Substitutions in an antibody Fv directed at a UPF0033 domain-containing protein

A threonine on an exposed strand marks this site on the target, a UPF0033 domain-containing protein. The antibody's CDR-H3 loop pairs with its backbone, and acidic residues surround it. All structures and binding outcomes described here come from computation, and none has been measured.

Target sequence: MEDYEITETLDVTGQNCPMPVVKTKQAVDELDAGAVLEVLATDPGSVSDLGGWAETTDGVELLDQDADEADGRYTHYVRKTE

Starting Fv: VH: QVQLVQSGAEVKKPGSSVKVSCKASGGSIRRFSISWVRQAPGQGLEWMGWIGRSGGVTNYAQKFQGRVIITADESSNTAYMELNSLKSEDTAVYYCAKVKVIRSVESDSYRLEGLKIWGQGTMVTVSS VL: DIVLTQTPLSLPVSLGDQASISCRSSQSLLDSNGENFLHWYLQKPGQSPKLLIYKVSNRASGVPDRFSGSGSGTDFTLKISRVEAEDLGVYFCSQDGHSGSSTFGAGTKLELK

Predicted complex (target, then binder):
């Protein structure tokens, strides 16, 4: 079992597209390299939006996404790589 | 894993200042937040403030607003708490602790997910 | 101001007993996400406090499963299923972040009869 250390949590619950991505980018920009941001969302669109953002953005890595569809809760783990 | 080692005990006169250090090992302070809590002799715990990593945000308890300054020096891997204008009732053990800060976008506010790793404490005695 | 009231203030036990400690908040701690930022700490004599339970029911790393937390809103409980000697000390509840402040309960001393 390997856990990465979460530096801070960003709660974007109640926010709809595109705000989860916008706020995640802003928060990651304020962190140091190596930091891990846990992002809490309720918009199911955040899964594809953050996935796509991380895939096309230099300096970030999406470590994991957890979807609880029954409760409408989505958790994203993003590392600042540079 | 992460350990927090604080500076040694201090004896201060009323009206002076104290700056307590909290050095991290086993991890970088760039990757976690630090909260400060004190405990007067025979008393409970009293939160003073914290410093976050996102945007360098600090949050201070109202009781200490204007007297406390919490900082972090990333090059020395050390957080600091400075308390000014000391009074005898500031006599206490001062603790630093690692914490995860939760930033809420909707309310533009912060919460703490519990103080996971604590320093050993620094006794500060204020006496004339 | 949120006040946390712990009961009892002193809890004498025998080893092996079940123990239950209450923390009552002057205001609801339930947020819009259905979470309560209510945590429990143990402080043994001469030591720093140690996090036991965070956000009501989550055990911190290395905390035995004999510790459990429950509650919501204003009423919260820490339970120890079988008290061991290493569990003796003072237990504090805390709330963090509600209205931007953090507060601690006054503590409950768990001690041998």
């Amino acid at each position: 079992m390997e856990d990465y250390e979460i530096t801070e949590t960003l709660d974007v619950t109640g926010q709809n597209c595109p705000m989860p991505v916008v706020k995640t980018k802003q928060a990651v920009d304020e962190l140091d390299a190596g930091a891990v941001l846990e992002v809490l969302a309720t918009d199911p669109g955040s899964v594809s939006d953050l996935g796509g953002w991380a895939e096309t953005t230099d300096g970030v890595e999406l470590l994991d996404q957890d979807a609880d569809e029954a409760d409408g809760r989505y958790t994203h783990y993003v590392r600042k790589t540079e | 894993q992460v350990q927090l080692v604080q500076s040694g005990a201090e004896v201060k006169k009323p009206g002076s200042s104290v700056k307590v250090s909290c050095k991290a090992s086993g991890g970088s302070i760039r990757r976690f937040s630090i909260s400060w809590v004190r405990q007067a002799p025979g008393q409970g715990l009293e939160w003073m403030g914290w410093i976050g990593r996102s945007g360098g945000v600090t949050n201070y308890a109202q009781k200490f607003q204007g007297r406390v300054i919490i900082t972090a020096d990333e090059s020395s891997n050390t957080a600091y708490m400075e308390l000014n204008s000391l009074k005898s009732e500031d006599t206490a053990v001062y603790y630093c602790a690692k914490v995860k800060v939760i930033r809420s976008v909707e309310s533009d506010s912060y919460r703490l997910e519990g103080l996971k790793i604590w320093g050993q404490g620094t006794m500060v005695t204020v006496s004339s | 101001d949120i006040v946390l009231t712990q009961t009892p203030l002193s809890l004498p036990v025998s080893l092996g007993d079940q123990a239950s400690i209450s923390c009552r908040s002057s205001q609801s701690l339930l947020d819009s996400n259905g979470e309560n930022f209510l945590h429990w700490y143990l402080q043994k004599p001469g030591q720093s406090p140690k996090l036991l339970i965070y956000k009501v029911s989550n055990r911190a790393s290395g905390v035995p499963d004999r510790f459990s937390g429950s509650g919501s809103g204003t009423d919260f409980t820490l339970k120890i299923s079988r008290v061991e000697a290493e569990d003796l000390g003072v237990y504090f509840c805390s709330q963090d972040g509600h209205s931007g402040s953090s507060t601690f309960g006054a503590g409950t001393k768990l001690e041998l009869k």

Numbering is sequential along each chain.

Round 1 combines heavy-chain G52D/I102T with light-chain N33D. G52 has no stable contact, I102 rests against target T9, and N33 hydrogen-bonds to target D11 and T13. For this combination, predicted binding is much lower, and the starting Fv remains the working design. No reliable complex emerges. Added negative charge plausibly suits this acidic site poorly, but the three effects cannot be separated.

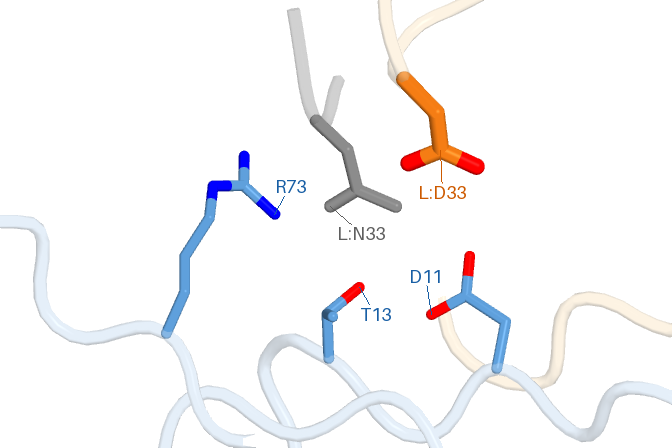
Light-chain N33D beside target D11, T13 and R73, with the old side chain gray, the new one orange and target residues blue. Only one of the repeated predictions is pictured each time, with dashes for its possible hydrogen bonds; the text follows the consensus of the predictions, so the two can differ.

Round 2 tests heavy-chain S33K, at a CDR-H1 serine with no lasting target contact. The variant is predicted to engage the target far less tightly than the working design. It cannot be placed with confidence, perhaps because lysine is too long for this position.

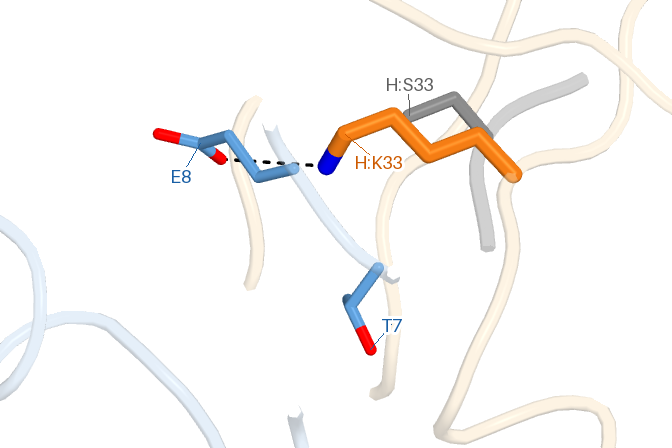
Heavy-chain S33K near target T7 and E8.

Round 3 makes heavy-chain V101R, where valine pairs backbone to backbone with target T9. The calculations indicate that this strongly disfavors complex formation. The binding mode becomes uncertain. Valine's β-branched side chain may hold the loop in the extended shape that pairing needs.

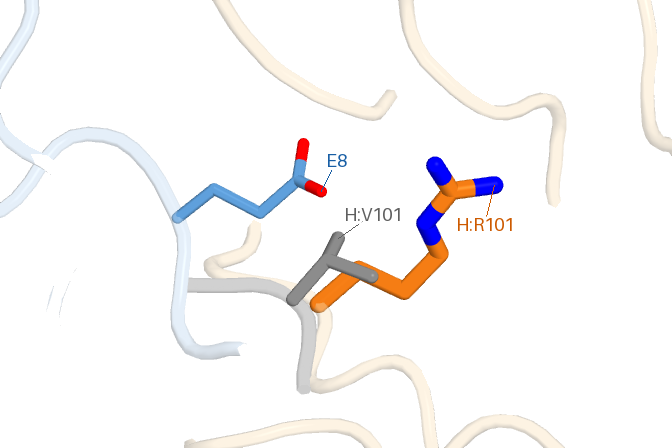
Heavy-chain V101R near target E8.

Round 4 shortens the noncontacting CDR-H1 serine with heavy-chain S33A. Predicted affinity decreases sharply. Alanine also makes no stable contact. Heavy-chain R53 gains a salt bridge to target E8, but heavy-chain S54 loses its hydrogen bond to target E30, and heavy-chain K100 leaves target I6. Since larger and smaller replacements both fare badly, the serine hydroxyl may support the nearby loops.

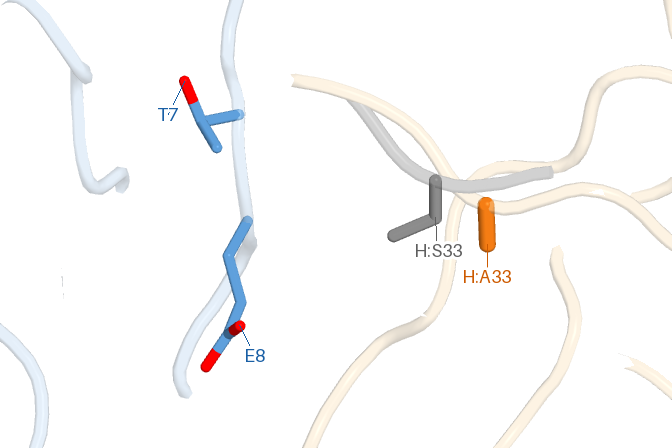
Heavy-chain S33A near target T7 and E8.

Round 5 introduces heavy-chain S54T in CDR-H2, where serine hydrogen-bonds to target E30 and, through its backbone, to target E8. Predicted binding is higher, and the variant becomes the working design. Threonine keeps the backbone bond, adds a side-chain bond to E8 and lies against E30. Its methyl group probably improves the fit while the hydroxyl remains available.

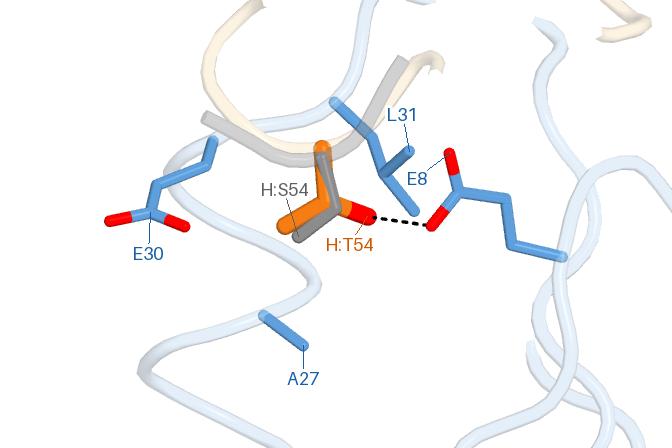
Heavy-chain S54T among target E8, A27, E30 and L31.

Round 6 tries heavy-chain V101Q, at the valine paired with target T9. The modelled binder engages far less tightly than the working design. No dependable complex results. Neutral glutamine fares like arginine, which points to the loss of valine's shape or hydrophobicity more than to charge.

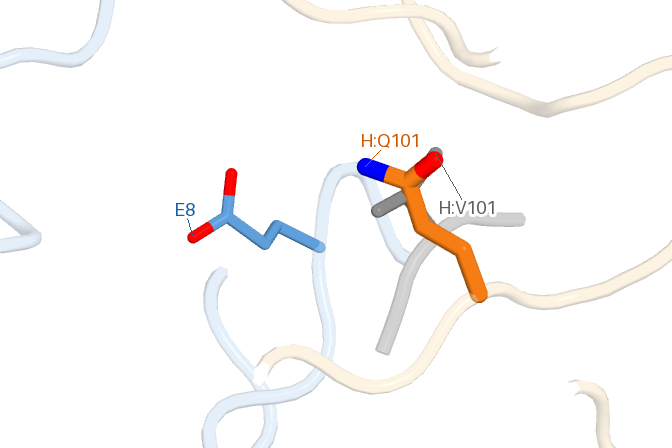
Heavy-chain V101Q near target E8.

Round 7 applies heavy-chain I102V to the side chain resting on target T9. The calculations indicate that this favors complex formation, and it is carried forward. Valine retains the same packing, so the contacts do not explain the gain. The smaller branched side chain may simply fit more easily.

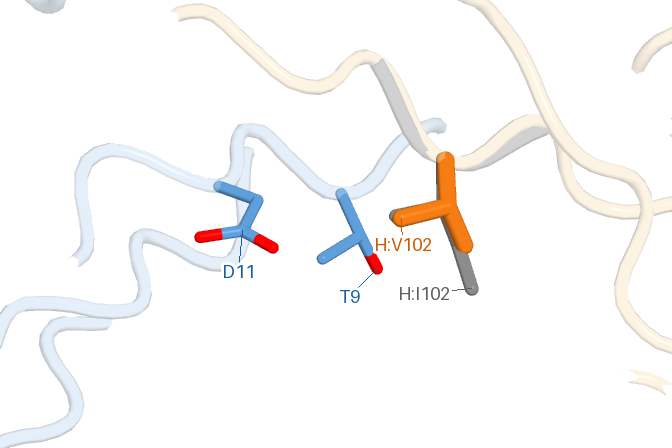
Heavy-chain I102V beside target T9 and D11.

Round 8 reverses a charge with heavy-chain R31D. The arginine hydrogen-bonds through its backbone to target T7, bonds to the backbone of target A33 and lies against target G34. Predicted affinity decreases greatly. Aspartate only grazes target I6, T7 and A35, and heavy-chain R30 loses its packing with target D32. A short acid probably cannot span this loop and may be repelled by D32.

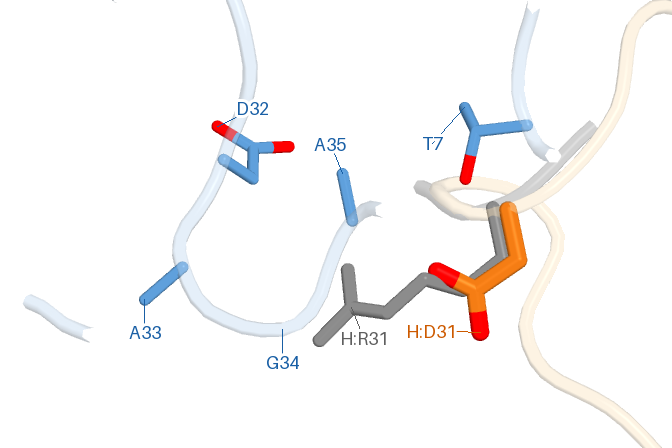
Heavy-chain R31D with target T7, D32, A33, G34 and A35.

Round 9 joins heavy-chain R53H/E106S to light-chain N33F. R53 lies against target T7 and E8, E106 skims target D11 and T13 through Q15, and N33 hydrogen-bonds to target D11 and T13. Predicted binding is higher, and all three enter the working design. H53 keeps the packing and hydrogen-bonds to target E8, while heavy-chain T54 loses its bonds there. S106 remains peripheral. F33 covers target T13, L40 and R73, with a backbone hydrogen bond to R73, and heavy-chain R31 gains a salt bridge to target D32. Broader packing and removal of an acid near target D11 could both help, but no substitution is isolated.

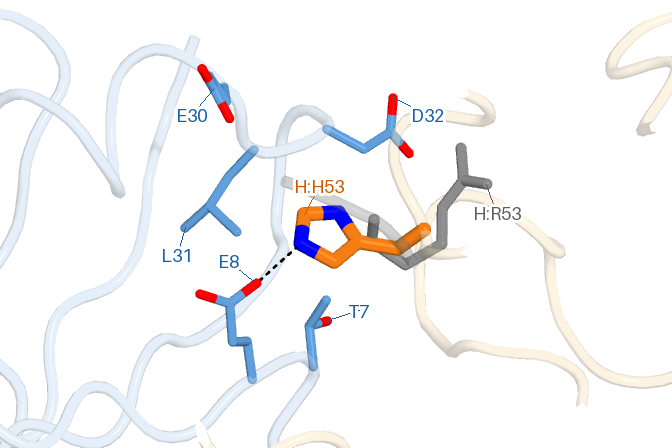
Heavy-chain R53H with target T7, E8, E30, L31 and D32.

Round 10 restores earlier residues through heavy-chain H53R/V102I and light-chain F33N. H53 contacts target T7 and E8, V102 meets target T9, and F33 covers the patch around target L40. The variant is expected to engage far less tightly than the working design. R53 and I102 retain their packing, but N33 offers only hydrogen bonds to target D11 and R73. Salt bridges from heavy-chain R31 and R103 to target D32 and E8, respectively, disappear. Heavy-chain S106 is still present, so it seems insufficient to sustain the previous gain alone.

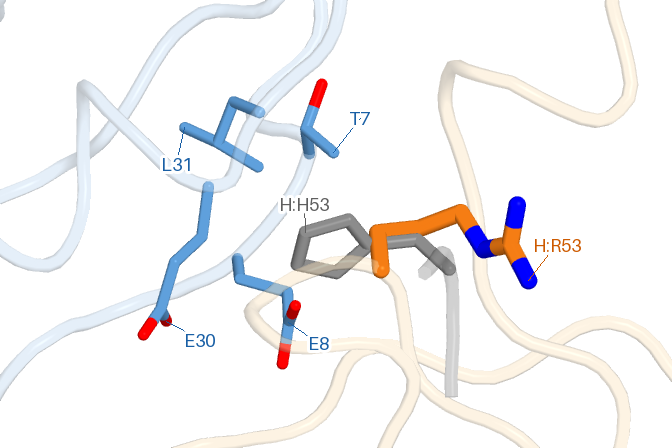
Heavy-chain H53R with target T7, E8, E30 and L31.

Round 11 tests heavy-chain V102I alone, at the contact with target T9. The calculations indicate that it disfavors complex formation. Isoleucine still meets T9, but heavy-chain R103 loses its salt bridge to target E8. This agrees with round 7 and suggests that the extra bulk shifts the loop.

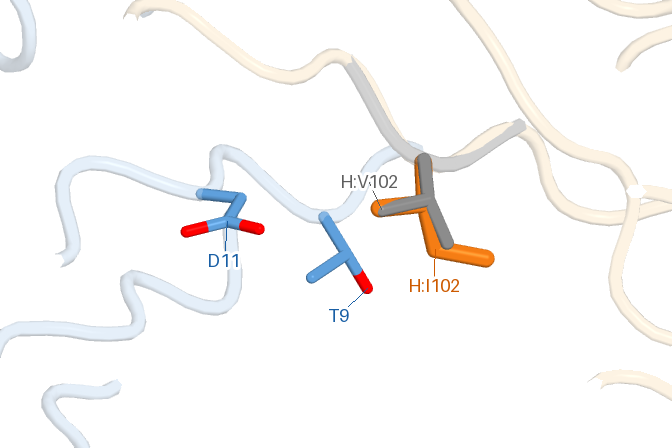
Heavy-chain V102I beside target T9 and D11.

Round 12 makes heavy-chain R30N/S104G/S106D. R30 bonds to the backbone of target E30 and rests on target D32, while both serines brush target D11. Predicted affinity decreases steeply. N30 packs and hydrogen-bonds with D32, G104 makes only glancing contact, and D106 has no stable partner. Heavy-chain V105 loses its backbone pairing with D11, and heavy-chain R103 leaves target L10. Glycine flexibility and a more negative charge may both contribute.

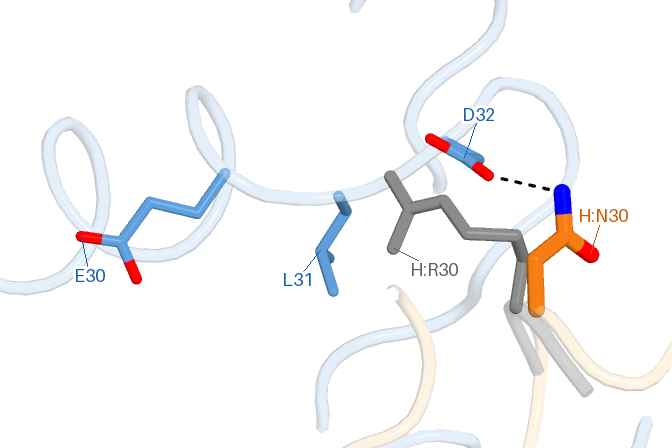
Heavy-chain R30N beside target E30, L31 and D32.

Round 13 combines heavy-chain S28T/R103M with light-chain F33I. S28 has no stable contact. R103 pairs with the backbone of target T9 and D11, lies on target L10 and forms a salt bridge with target E8, while F33 covers target T13, L40 and R73. Predicted binding is lower. T28 grazes target D32, M103 keeps the pairing and L10 contact without the salt bridge, and I33 reaches only target D11 and T13. Losing the charge, the aromatic ring or both probably accounts for the decline.

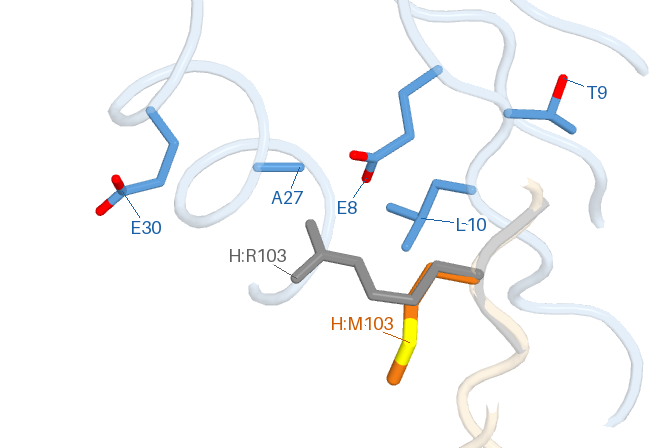
Heavy-chain R103M with target E8, T9, L10, A27 and E30.

Round 14 introduces heavy-chain F32S, at a phenylalanine that only skims target T7. The modelled variant engages far less tightly than the working design. Serine makes no lasting contact, and neighboring heavy-chain R31 loses its bonds to target T7 and D32. The ring likely braces CDR-H1 from within.

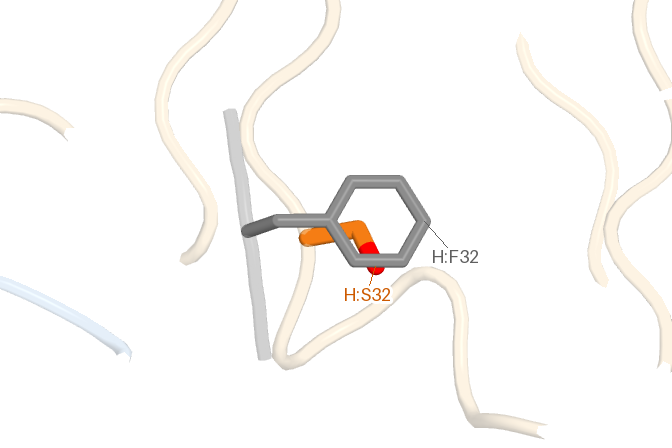
Heavy-chain F32S, with no target residue close enough to be drawn.

Round 15 tests heavy-chain R31N, at the arginine now spanning target T7 and D32 through A35. The calculations indicate that this strongly disfavors complex formation. Asparagine merely brushes T7 and A35, although heavy-chain R30 takes up a salt bridge with D32. Because a neutral replacement also suffers, the result of round 8 probably reflects the loss of arginine's reach and charge as well as any repulsion.

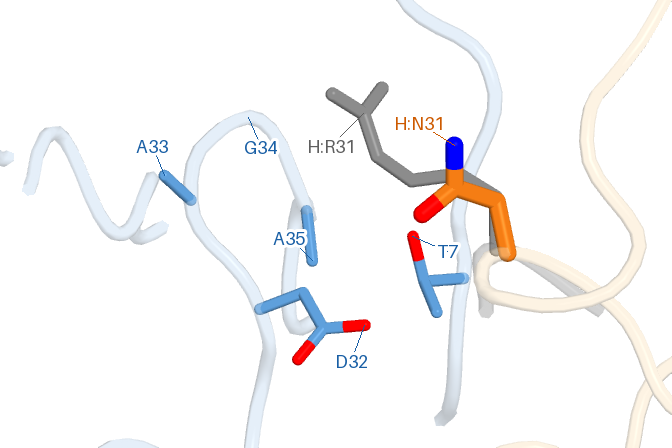
Heavy-chain R31N with target T7, D32, A33, G34 and A35.

Round 16 makes the heavy-chain reversions H53R/T54S/V102I. H53 contacts target T7 and E8, T54 grazes target E30, and V102 rests on target T9. Predicted affinity decreases greatly. R53 forms a salt bridge with E8, S54 has no stable contact and I102 stays on T9, while heavy-chain R31 loses its bond to T7. The drop exceeds that for V102I alone, suggesting that the CDR-H2 pair also matters.

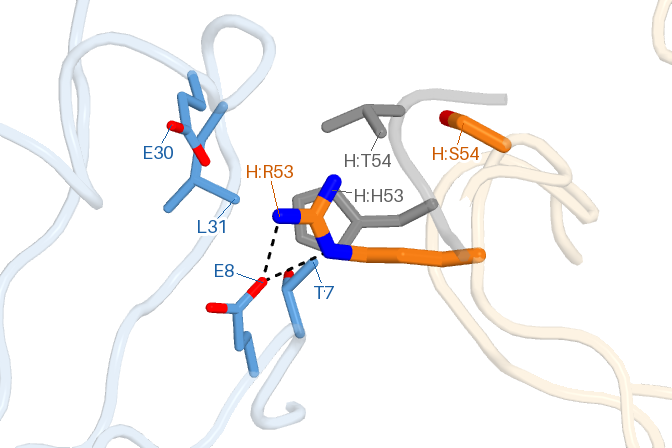
Heavy-chain H53R/T54S with target T7, E8, E30 and L31.

Round 17 introduces heavy-chain K100L/R103F/S104Y. K100 touches target I6, hydrogen-bonds to target T9 and forms a salt bridge with target E38. R103 runs along target E8 through D11, and S104 brushes D11. Predicted binding is much lower. The complex cannot be modelled reliably, plausibly because charges that complement the target give way to hydrophobic bulk.

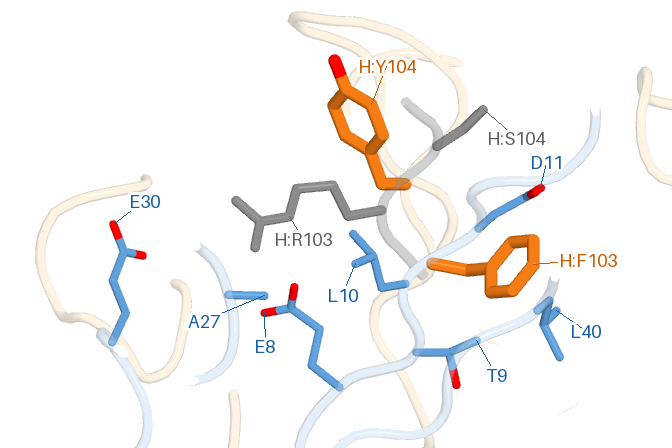
Heavy-chain R103F/S104Y, laid onto the earlier design's pose, with target E8 through D11, A27, E30 and L40.

Round 18 combines heavy-chain S28G/T54A with light-chain F33L. S28 has no stable partner, T54 grazes target E30, and F33 covers target T13, L40 and R73. The variant is predicted to engage less tightly than the working design. G28 still lacks a partner, A54 skims target E30 and D32, and L33 retains only T13. As in round 13, an aliphatic side chain covers less of the patch than the ring, though the accompanying substitutions may share responsibility.

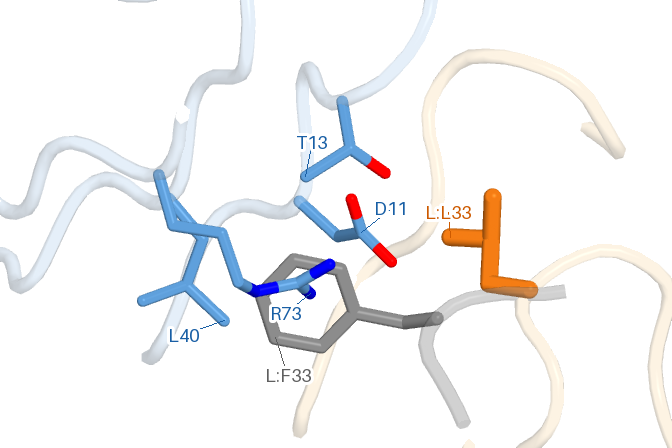
Light-chain F33L with target D11, T13, L40 and R73.

The best design overall is that of round 9, carrying heavy-chain R53H/S54T/I102V/E106S and light-chain N33F. Its predicted binding is far better than that of the starting Fv, and its interface is modelled with confidence.

Final Fv: VH: QVQLVQSGAEVKKPGSSVKVSCKASGGSIRRFSISWVRQAPGQGLEWMGWIGHTGGVTNYAQKFQGRVIITADESSNTAYMELNSLKSEDTAVYYCAKVKVVRSVSSDSYRLEGLKIWGQGTMVTVSS VL: DIVLTQTPLSLPVSLGDQASISCRSSQSLLDSFGENFLHWYLQKPGQSPKLLIYKVSNRASGVPDRFSGSGSGTDFTLKISRVEAEDLGVYFCSQDGHSGSSTFGAGTKLELK

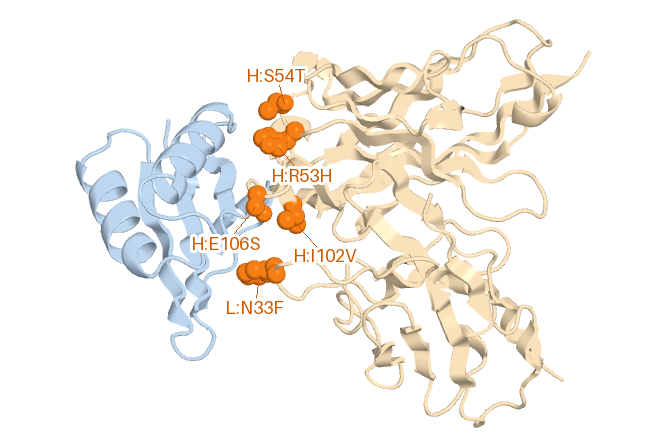
The final complex, with the target pale blue, the binder pale orange and side chains that differ from the start as orange spheres.

The predictions favor a binder that pairs CDR-H3 with the target strand and meets the surrounding acids with long, positive side chains. Heavy-chain V101, R103 and V105 supply the backbone pairing with target T9 and D11, and valine is preferred to isoleucine at heavy-chain 102. Heavy-chain K98, K100 and R103 complement target E5, E38 and E8, respectively, while heavy-chain R30 and especially R31 hold the loop around target D32. Histidine and threonine at heavy-chain 53 and 54, and an aromatic ring at light-chain 33 over target T13, L40 and R73, are also favored, although of these only the threonine is tested alone. The predictions argue against adding acids near the site, shortening heavy-chain R31, putting long polar residues at heavy-chain 101 or exchanging the CDR-H3 charges for hydrophobic groups. They also favor keeping heavy-chain F32 and S33, which scarcely meet the target but appear to support the residues that do.